How can a small helical protein grip a surface where hydrophobic side chains lie among polar and charged ones? This mostly helical site on thiamine-phosphate synthase from Pseudomonadota asks a binder to bury the first kind without stranding the others away from water. All structures and outcomes here are computed predictions, and none has been checked in the laboratory.

Target sequence: MISGLYAITPDEADTDLLLAKVEAALQGGIRVLQYRNKQASYKLQTQQASAILPLCKQHQVPFIINDSVELCLALNADGVHIGADDGNIAEVKARLGANKILGASCYNRFDLALSAQQAGATYVAFGACFASSTKPHAPVASLDLFKQANAQLHIPAVAIGGITLENVPSVIQAGANSIAVINAIFNADDVKLAAQQFARLFKESTLKATT

Starting minibinder: SEIKKNILDFIDFVGSKKKYLKYQAAVLQNLKKEVESAKEITESILLQAKFHMMLVIDYVEDTLDPKKDKISKKEKEEILKEAKKFLKEFEKLQ

This is the structural model for those sequences.
Amino acid sequence: MISGLYAITPDEADTDLLLAKVEAALQGGIRVLQYRNKQASYKLQTQQASAILPLCKQHQVPFIINDSVELCLALNADGVHIGADDGNIAEVKARLGANKILGASCYNRFDLALSAQQAGATYVAFGACFASSTKPHAPVASLDLFKQANAQLHIPAVAIGGITLENVPSVIQAGANSIAVINAIFNADDVKLAAQQFARLFKESTLKATT
Amino acid sequence: SEIKKNILDFIDFVGSKKKYLKYQAAVLQNLKKEVESAKEITESILLQAKFHMMLVIDYVEDTLDPKKDKISKKEKEEILKEAKKFLKEFEKLQ
Repeated sequence: MISGLYAITPDEADTDLLLAKVEAALQGGIRVLQYRNKQASYKLQTQQASAILPLCKQHQVPFIINDSVELCLALNADGVHIGADDGNIAEVKARLGANKILGASCYNRFDLALSAQQAGATYVAFGACFASSTKPHAPVASLDLFKQANAQLHIPAVAIGGITLENVPSVIQAGANSIAVINAIFNADDVKLAAQQFARLFKESTLKATT
Repeated sequence: SEIKKNILDFIDFVGSKKKYLKYQAAVLQNLKKEVESAKEITESILLQAKFHMMLVIDYVEDTLDPKKDKISKKEKEEILKEAKKFLKEFEKLQ
């Protein structure tokens, strides 16, 4: 279900610009889109997410809302992504129902991923996979987490944080089912081309990993 | 049904104003398809309809700008009044 190129929206206040970038990313072959805008008021978030939903429907790409179960239900979006340590995943799953996607951020902790699966998460995410120069002391999620996830989980694992065209092959070789990117696609000069490059490299790396 | 007609008439109203309500008109086409295909009006449809009525009202009040969006104050006020009328009728039918 959750696989391939997973795009996450940037903190963009200009709705027209955001929609143009999302359309380009969709045309470039993203397989999942998450709406996230931590800088925006709830009113702006609702306007932007509402505007994006038809684009995702047109491209048959699942549309995931960051944090807000209420917004997901009100828009009839495809799912929600939440932090595994921030909420009651089972309670959120019950509110969403059986047919909605529920993603859980598990950071660098496999115990959170096991708990999230038990509570009804549809996928888990591990990150940051690569160190950040702005947060050099932040814990890094070892790529060994993806090997462990493939051995012990029944739901897909998404890799996030510091993923570039150069390191995608190592992430896929480690066993990630999906790679999540924000600025590597949305801040590119050509958003569609950047998405195409990531999607092609994902496919090529997946073929190598299975041989 | 009266609630189904109210919802569909609201969607058509927003569509007639798509020059000023472009994003709202686009997202409401998904709700329109859901309403037209439903055997009965579900709780999900009611939740979505109310949400979008309130979203349109909030957008017109707080975001739609006469100078930036080239809408007269009179037309802005007329859109707001009509959107509020749809919400009031919606709430009455429940």

On the binder's helix 2, K22 and Y23 meet target D16, Q24 hydrogen-bonds to target Q47, and V27 rests on target S50 and P54. Helix 3 contributes L47, Q48, F51, L55 and Y59, plus a salt bridge from D62 to target K43. Every swap is in the binder, and each mutant is built from and compared with the current lead, initially this design.

## Positions 23 and 55

What does Y23F+L55M do to the starting design?

Predicted affinity is far lower. Binder Y23 lies against target T15, L19 and A51 and hydrogen-bonds to D16, while binder L55 covers target T46 and Q47. The mutant has no reliable placement. Phenylalanine lacks the hydroxyl and methionine is more flexible than leucine, so either could be responsible.

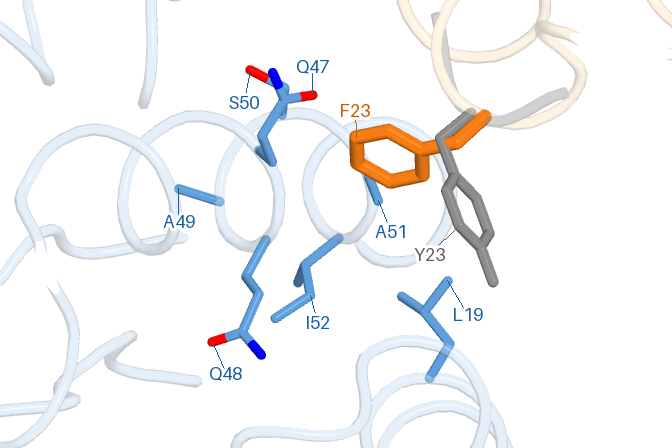
Y23F overlaid on the earlier pose near target L19, Q47 and A51, with the old side chain gray, the new one orange and target residues blue. Here and below, any dashes link polar atoms that lie close in one sampled model; some don't hold up in repeat predictions, and the text doesn't count them.

## Position 27

How does V27F fare?

Computed binding goes up, and this mutant becomes the current lead. Valine touches target S50 and P54; phenylalanine keeps S50 and trades P54 for L53 and L75, plausibly burying more hydrophobic surface. Elsewhere, binder H52 gains a hydrogen bond to target S50 and binder Q48 reaches target L75, while target Q47 exchanges binder L55 and Y59 for Y23.

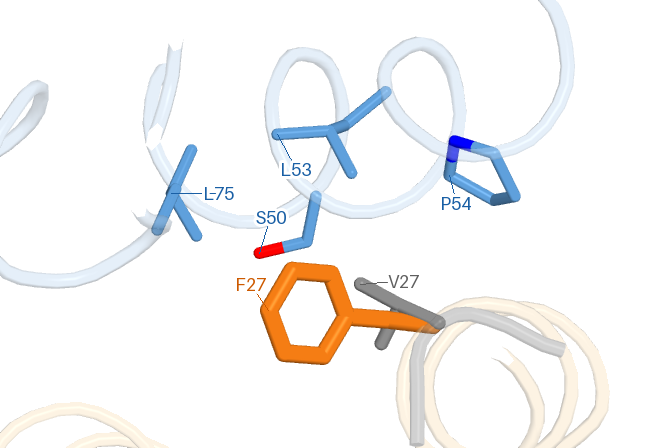
V27F beside target S50, L53, P54 and L75.

## Positions 23 and 27

What follows from Y23R+F27T?

The mutant scores far below the current lead. It gives up the ring beside target L19 and A51 and the ring against target L53 and L75, and no convincing complex emerges. Charged arginine and small, polar threonine may cover these patches poorly, though their effects cannot be separated.

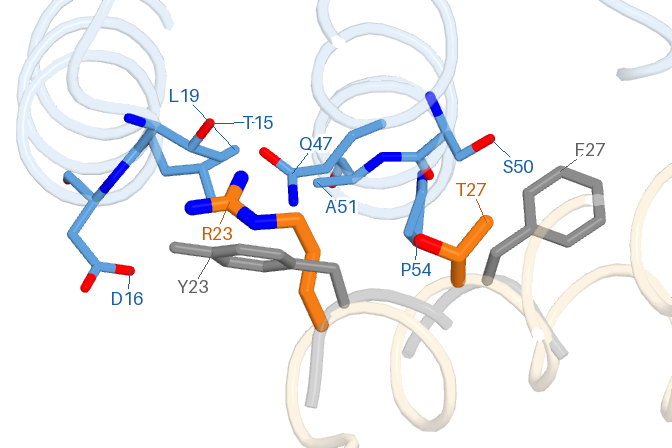
Y23R+F27T overlaid on the earlier pose near target D16, L19, S50 and P54.

## Position 23

What happens with Y23Q alone?

Computed binding drops steeply. Tyrosine hydrogen-bonds to both the side chain and backbone of target D16 and touches T15, L19, Q47 and A51; with glutamine, the binder's placement is uncertain. Glutamine can also form hydrogen bonds, which suggests that tyrosine's shape and reach matter too.

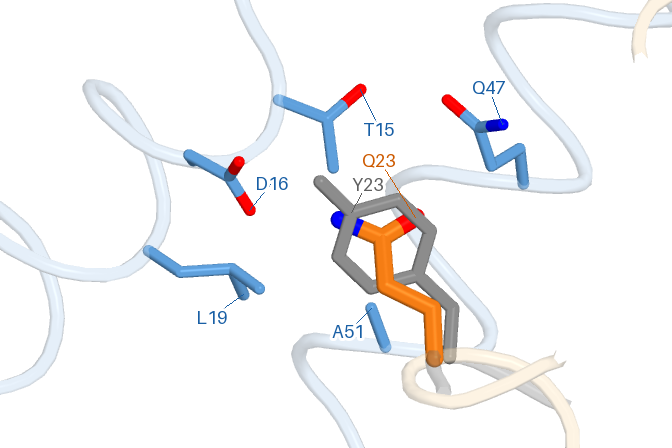
Y23Q overlaid on the earlier pose among target T15, D16, L19, Q47 and A51.

## Positions 23 and 48

Where does Y23N+Q48K rank?

It scores far below the current lead, with no dependable binding geometry. Asparagine is probably too short to replace tyrosine between target D16 and A51. Lysine adds a charge where neutral binder Q48 meets target L75 and N76, but losing tyrosine might suffice to explain the result.

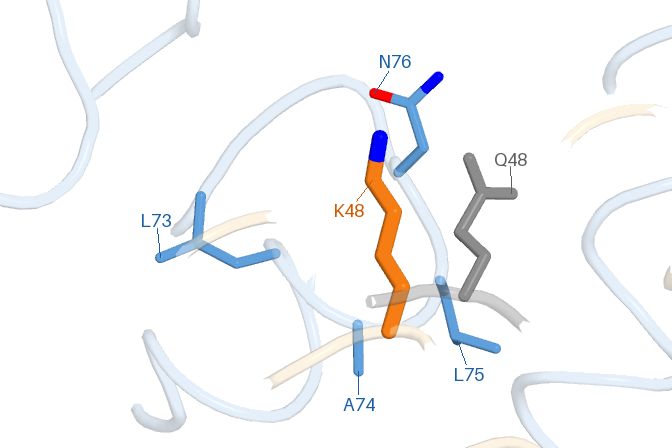
Q48K beside target L73, A74, L75 and N76.

## Positions 27 and 51

How does the interface respond to F27D+F51R?

Predicted affinity is much lower. Binder F27 covers target S50, L53 and L75, and binder F51 sits among target T46, L71, A74 and L75. With both rings replaced, no clear pose remains. Burying charges against leucines is a likely cost, since nothing there replaces the water they shed.

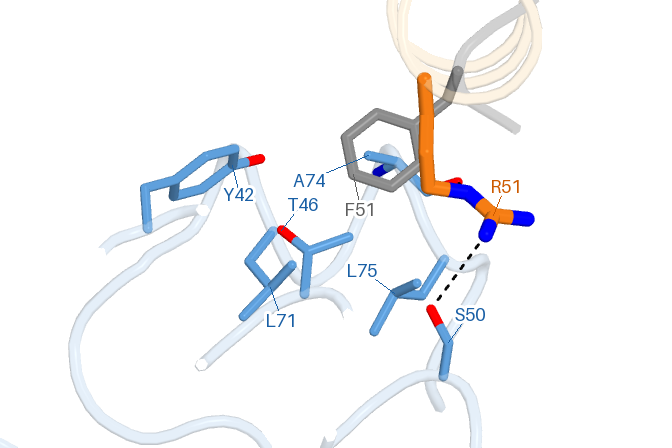
F51R among target Y42, T46, L71, A74 and L75.

## Positions 30 and 55

What is the effect of N30E+L55S?

Computed binding falls sharply. Binder N30 only grazes target L53 and K57, while binder L55 rests on target T46. Glutamate could in principle pair with target K57, but the mutant yields no trustworthy structure to support that. Serine's lost hydrophobic bulk or a charge beside target L53 could each contribute.

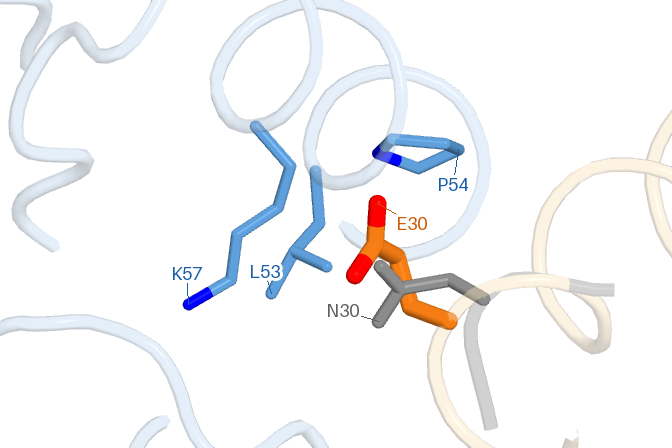
N30E overlaid on the earlier pose near target L53, P54 and K57.

## Positions 27 and 54

How does F27V+M54K compare?

It scores above the current lead and replaces it, so both swaps carry forward. The restored valine touches target S50, L53 and P54, giving up L75. Binder position 54 has no lasting target contact as either methionine or lysine.

Elsewhere, binder L55 and T63 engage target Q47, and binder D58 meets target K43. Binder K22 loses its salt bridge, and Y23 leaves target T15 and Q47. These mixed changes do not clearly explain the gain. Since the mutant differs from the start only by M54K, lysine appears to help indirectly, perhaps by suiting a position open to water.

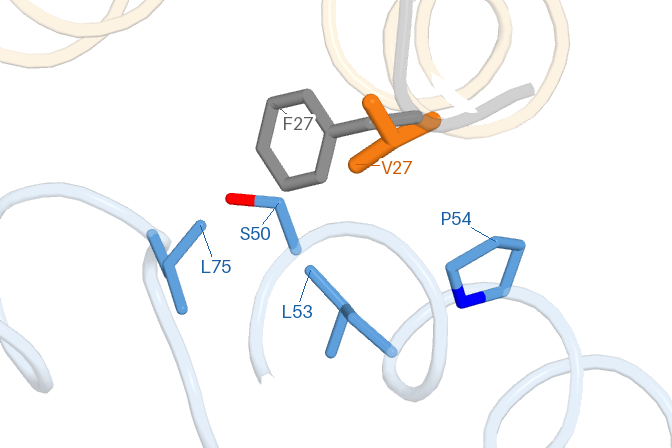
F27V beside target S50, L53, P54 and L75.

## Position 58

Which way does D58M move the prediction?

Computed binding goes far down. Binder D58 lies against target K43, whereas the methionine mutant cannot be placed with confidence. A negative side chain near lysine may supply useful attraction even without a salt bridge, and methionine would remove it.

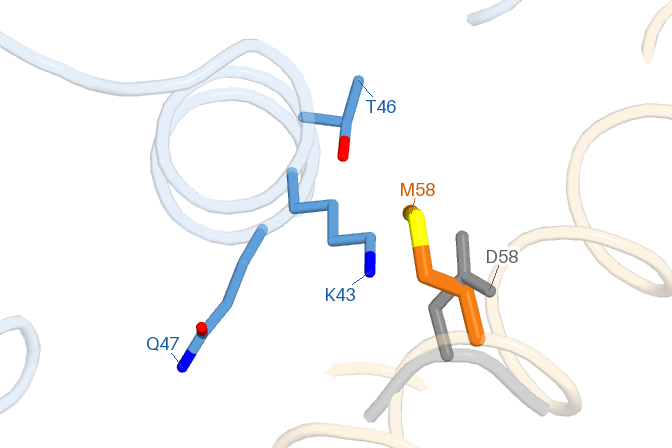
D58M near target K43, T46 and Q47.

## Positions 23 and 26

What comes of Y23W+A26I?

Predicted affinity is far lower. Tryptophan keeps target A51 and reaches Q47 and S50, but abandons L19 and the hydrogen bond to D16. Isoleucine touches target P54, as alanine does. Binder V27 also loses target L53, and binder E34 its hydrogen bond to target N76. The added bulk of either swap may displace helix 2.

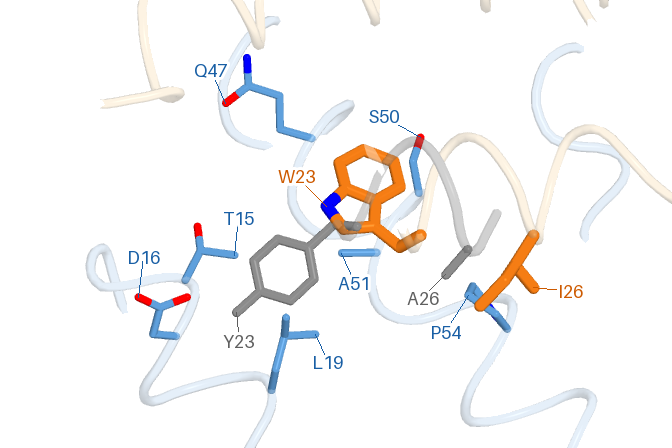
Y23W+A26I with target D16, L19, Q47, S50, A51 and P54.

## Alanine at position 22

How much does K22A matter?

The mutant scores far below the current lead and has no well-defined pose. Binder K22 makes no persistent target contact in the current lead, so the contacts do not explain this. Its earlier salt bridge with target D16 hints at a longer-range attraction.

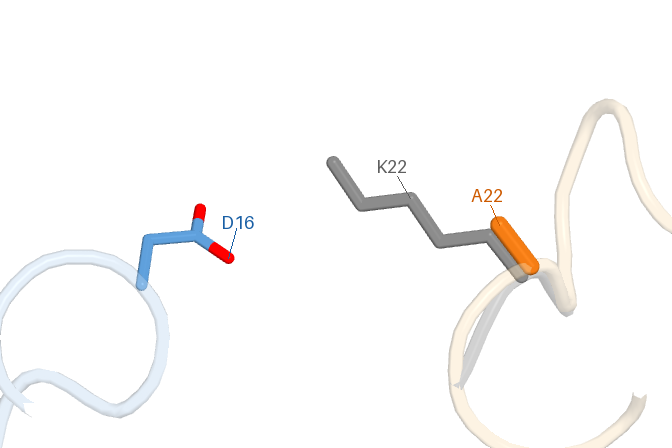
K22A overlaid on the earlier pose near target D16.

## Serine at position 22

And what about K22S?

Predicted affinity is again much lower, and the complex is unresolved. Polar serine and nonpolar alanine share an outcome, which points to lysine's charge or length, although no direct contact in the current lead confirms this.

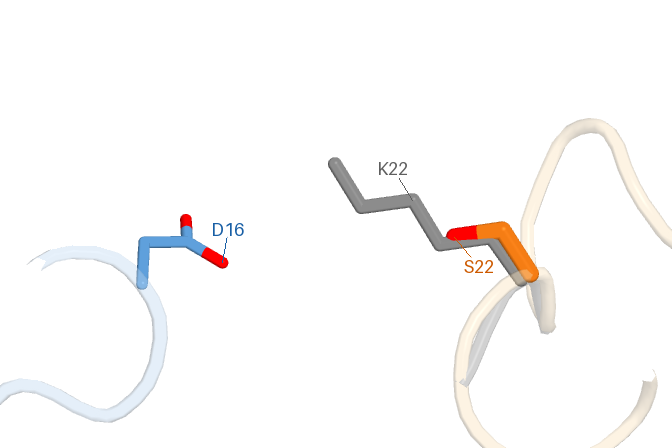
K22S overlaid on the earlier pose near target D16.

## Positions 48 and 89

What does Q48R+E89K change?

Computed binding goes down a long way, leaving no credible pose. Binder Q48 sits against the target's loop residue N76, where arginine may be too large or too charged. Binder E89, on helix 4, has no stable contact with the target, but reversing its charge could disturb the binder itself.

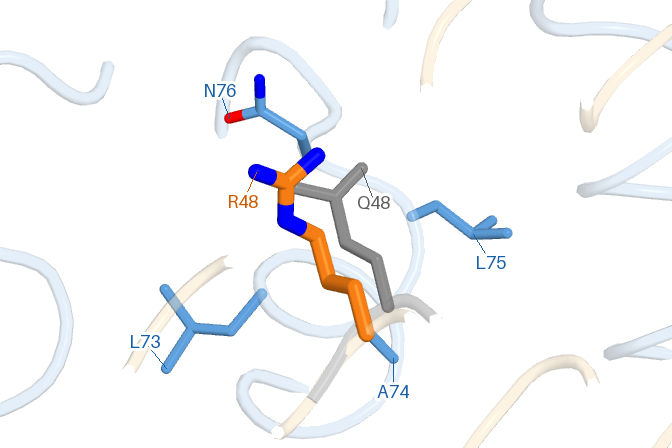
Q48R beside target L73, A74, L75 and N76.

## Positions 23 and 48 again

How does Y23G+Q48K perform?

It scores far below the current lead, and its placement is unreliable. Glycine removes the side chain that meets target D16, L19 and A51, and it tends to loosen helices. Lysine replaces glutamine beside target N76, but once more its effect is tangled with the loss of tyrosine.

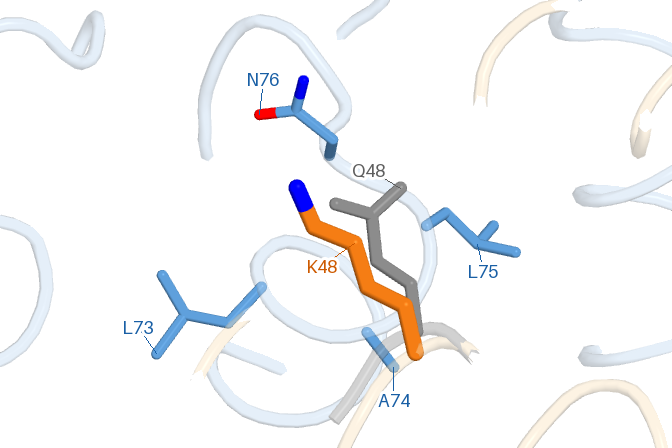
Q48K near target L73, A74, L75 and N76.

## Positions 26 and 47

What results from A26L+L47R?

Predicted affinity is much lower. Binder A26 touches target P54 and binder L47 lies on target L73 and A74, but the mutant finds no settled arrangement. Leucine may crowd the proline, or arginine may be a poor match for the nonpolar patch.

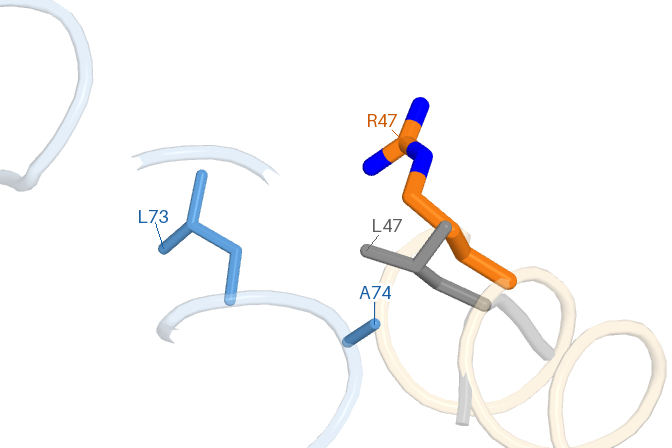
L47R beside target L73 and A74.

## Positions 30 and 52

Where does N30L+H52L land?

Predicted affinity is far higher, making this mutant the current lead. Where asparagine only skims target L53, P54 and K57, binder L30 packs against them. Leucine plausibly suits this surface of leucine, proline and lysine's hydrocarbon stem. Binder H52 brushes target S50 and L75, and L52 brushes only L75.

Binder Y23 also regains target T15, and binder L55 adds a backbone hydrogen bond to target Q47. Binder V27, D58 and T63 lose their respective contacts with target L53, K43 and Q47. The new packing is suggestive, but neither swap is tested alone.

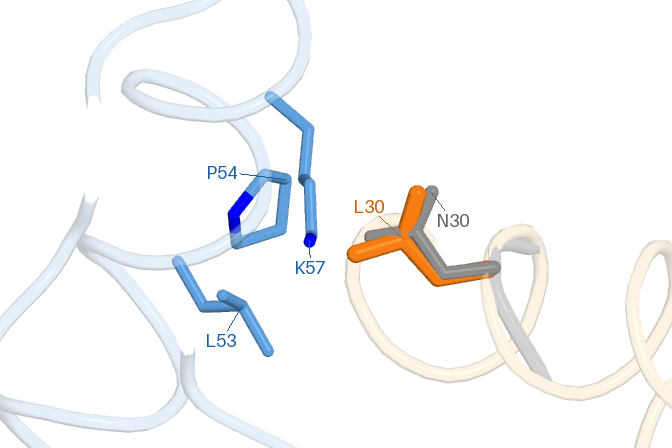
N30L beside target L53, P54 and K57.

## Positions 30 and 52 again

What happens with L30Y+L52F?

Computed binding goes down, so both leucines stay. Tyrosine keeps target P54 and K57 but loses L53, which binder V27 picks up. Phenylalanine makes fuller contact with target L75. The rings may fit less comfortably overall, though the cost cannot be assigned to either.

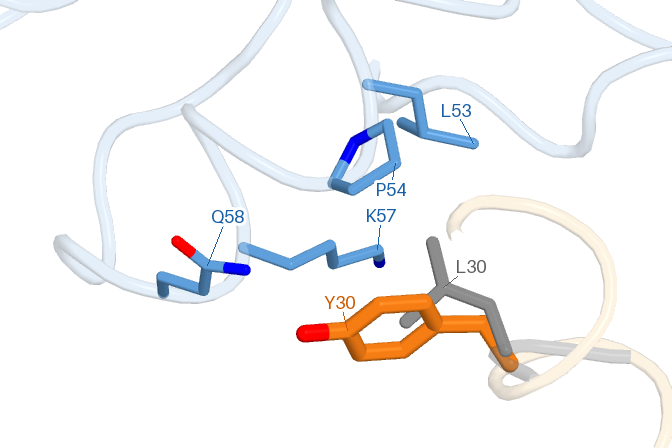
L30Y near target L53, P54, K57 and Q58.

## What the predictions favor

The best design carries N30L+H52L+M54K, with a confidently modelled interface and far higher predicted affinity than the start.

Its sequence: SEIKKNILDFIDFVGSKKKYLKYQAAVLQLLKKEVESAKEITESILLQAKFLMKLVIDYVEDTLDPKKDKISKKEKEEILKEAKKFLKEFEKLQ

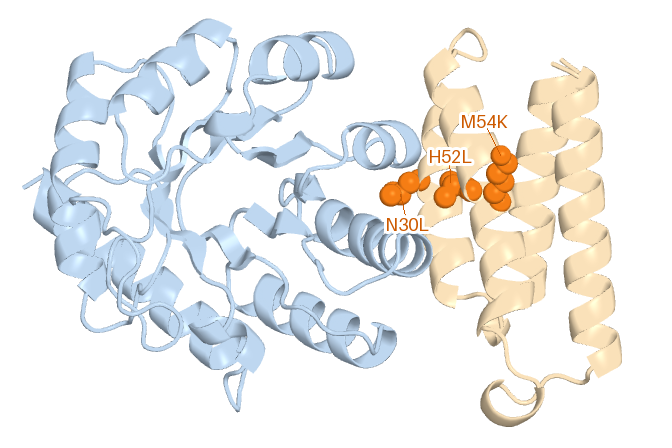
The final complex, with the target pale blue, the binder pale orange and side chains that differ from the start as orange spheres.

On binder helix 2, the predictions favor tyrosine at 23, combining a ring against target T15, L19 and A51 with a hydrogen bond to D16. Nonpolar binder A26, V27 and L30 surround target P54, and position 27 also accepts phenylalanine.

On helix 3, they favor hydrophobic L47, F51 and L55 over the target surface running from L73 and A74 to T46, with leucine at binder position 52. Polar groups complete the interface: binder E34 and Q48 meet target N76, binder Y59 meets target Q47, and binder D62 pairs with target K43. Binder K22, K54 and D58 are worth keeping despite lacking firm contacts in the final complex.

The predictions argue against replacing binder Y23 or removing the charges at binder positions 22 and 58. More tentatively, because the evidence comes from paired swaps, they disfavor charges facing the hydrophobic patches and, on the binder, positive residues at 48, extra bulk at 26 and aromatic rings at both 30 and 52.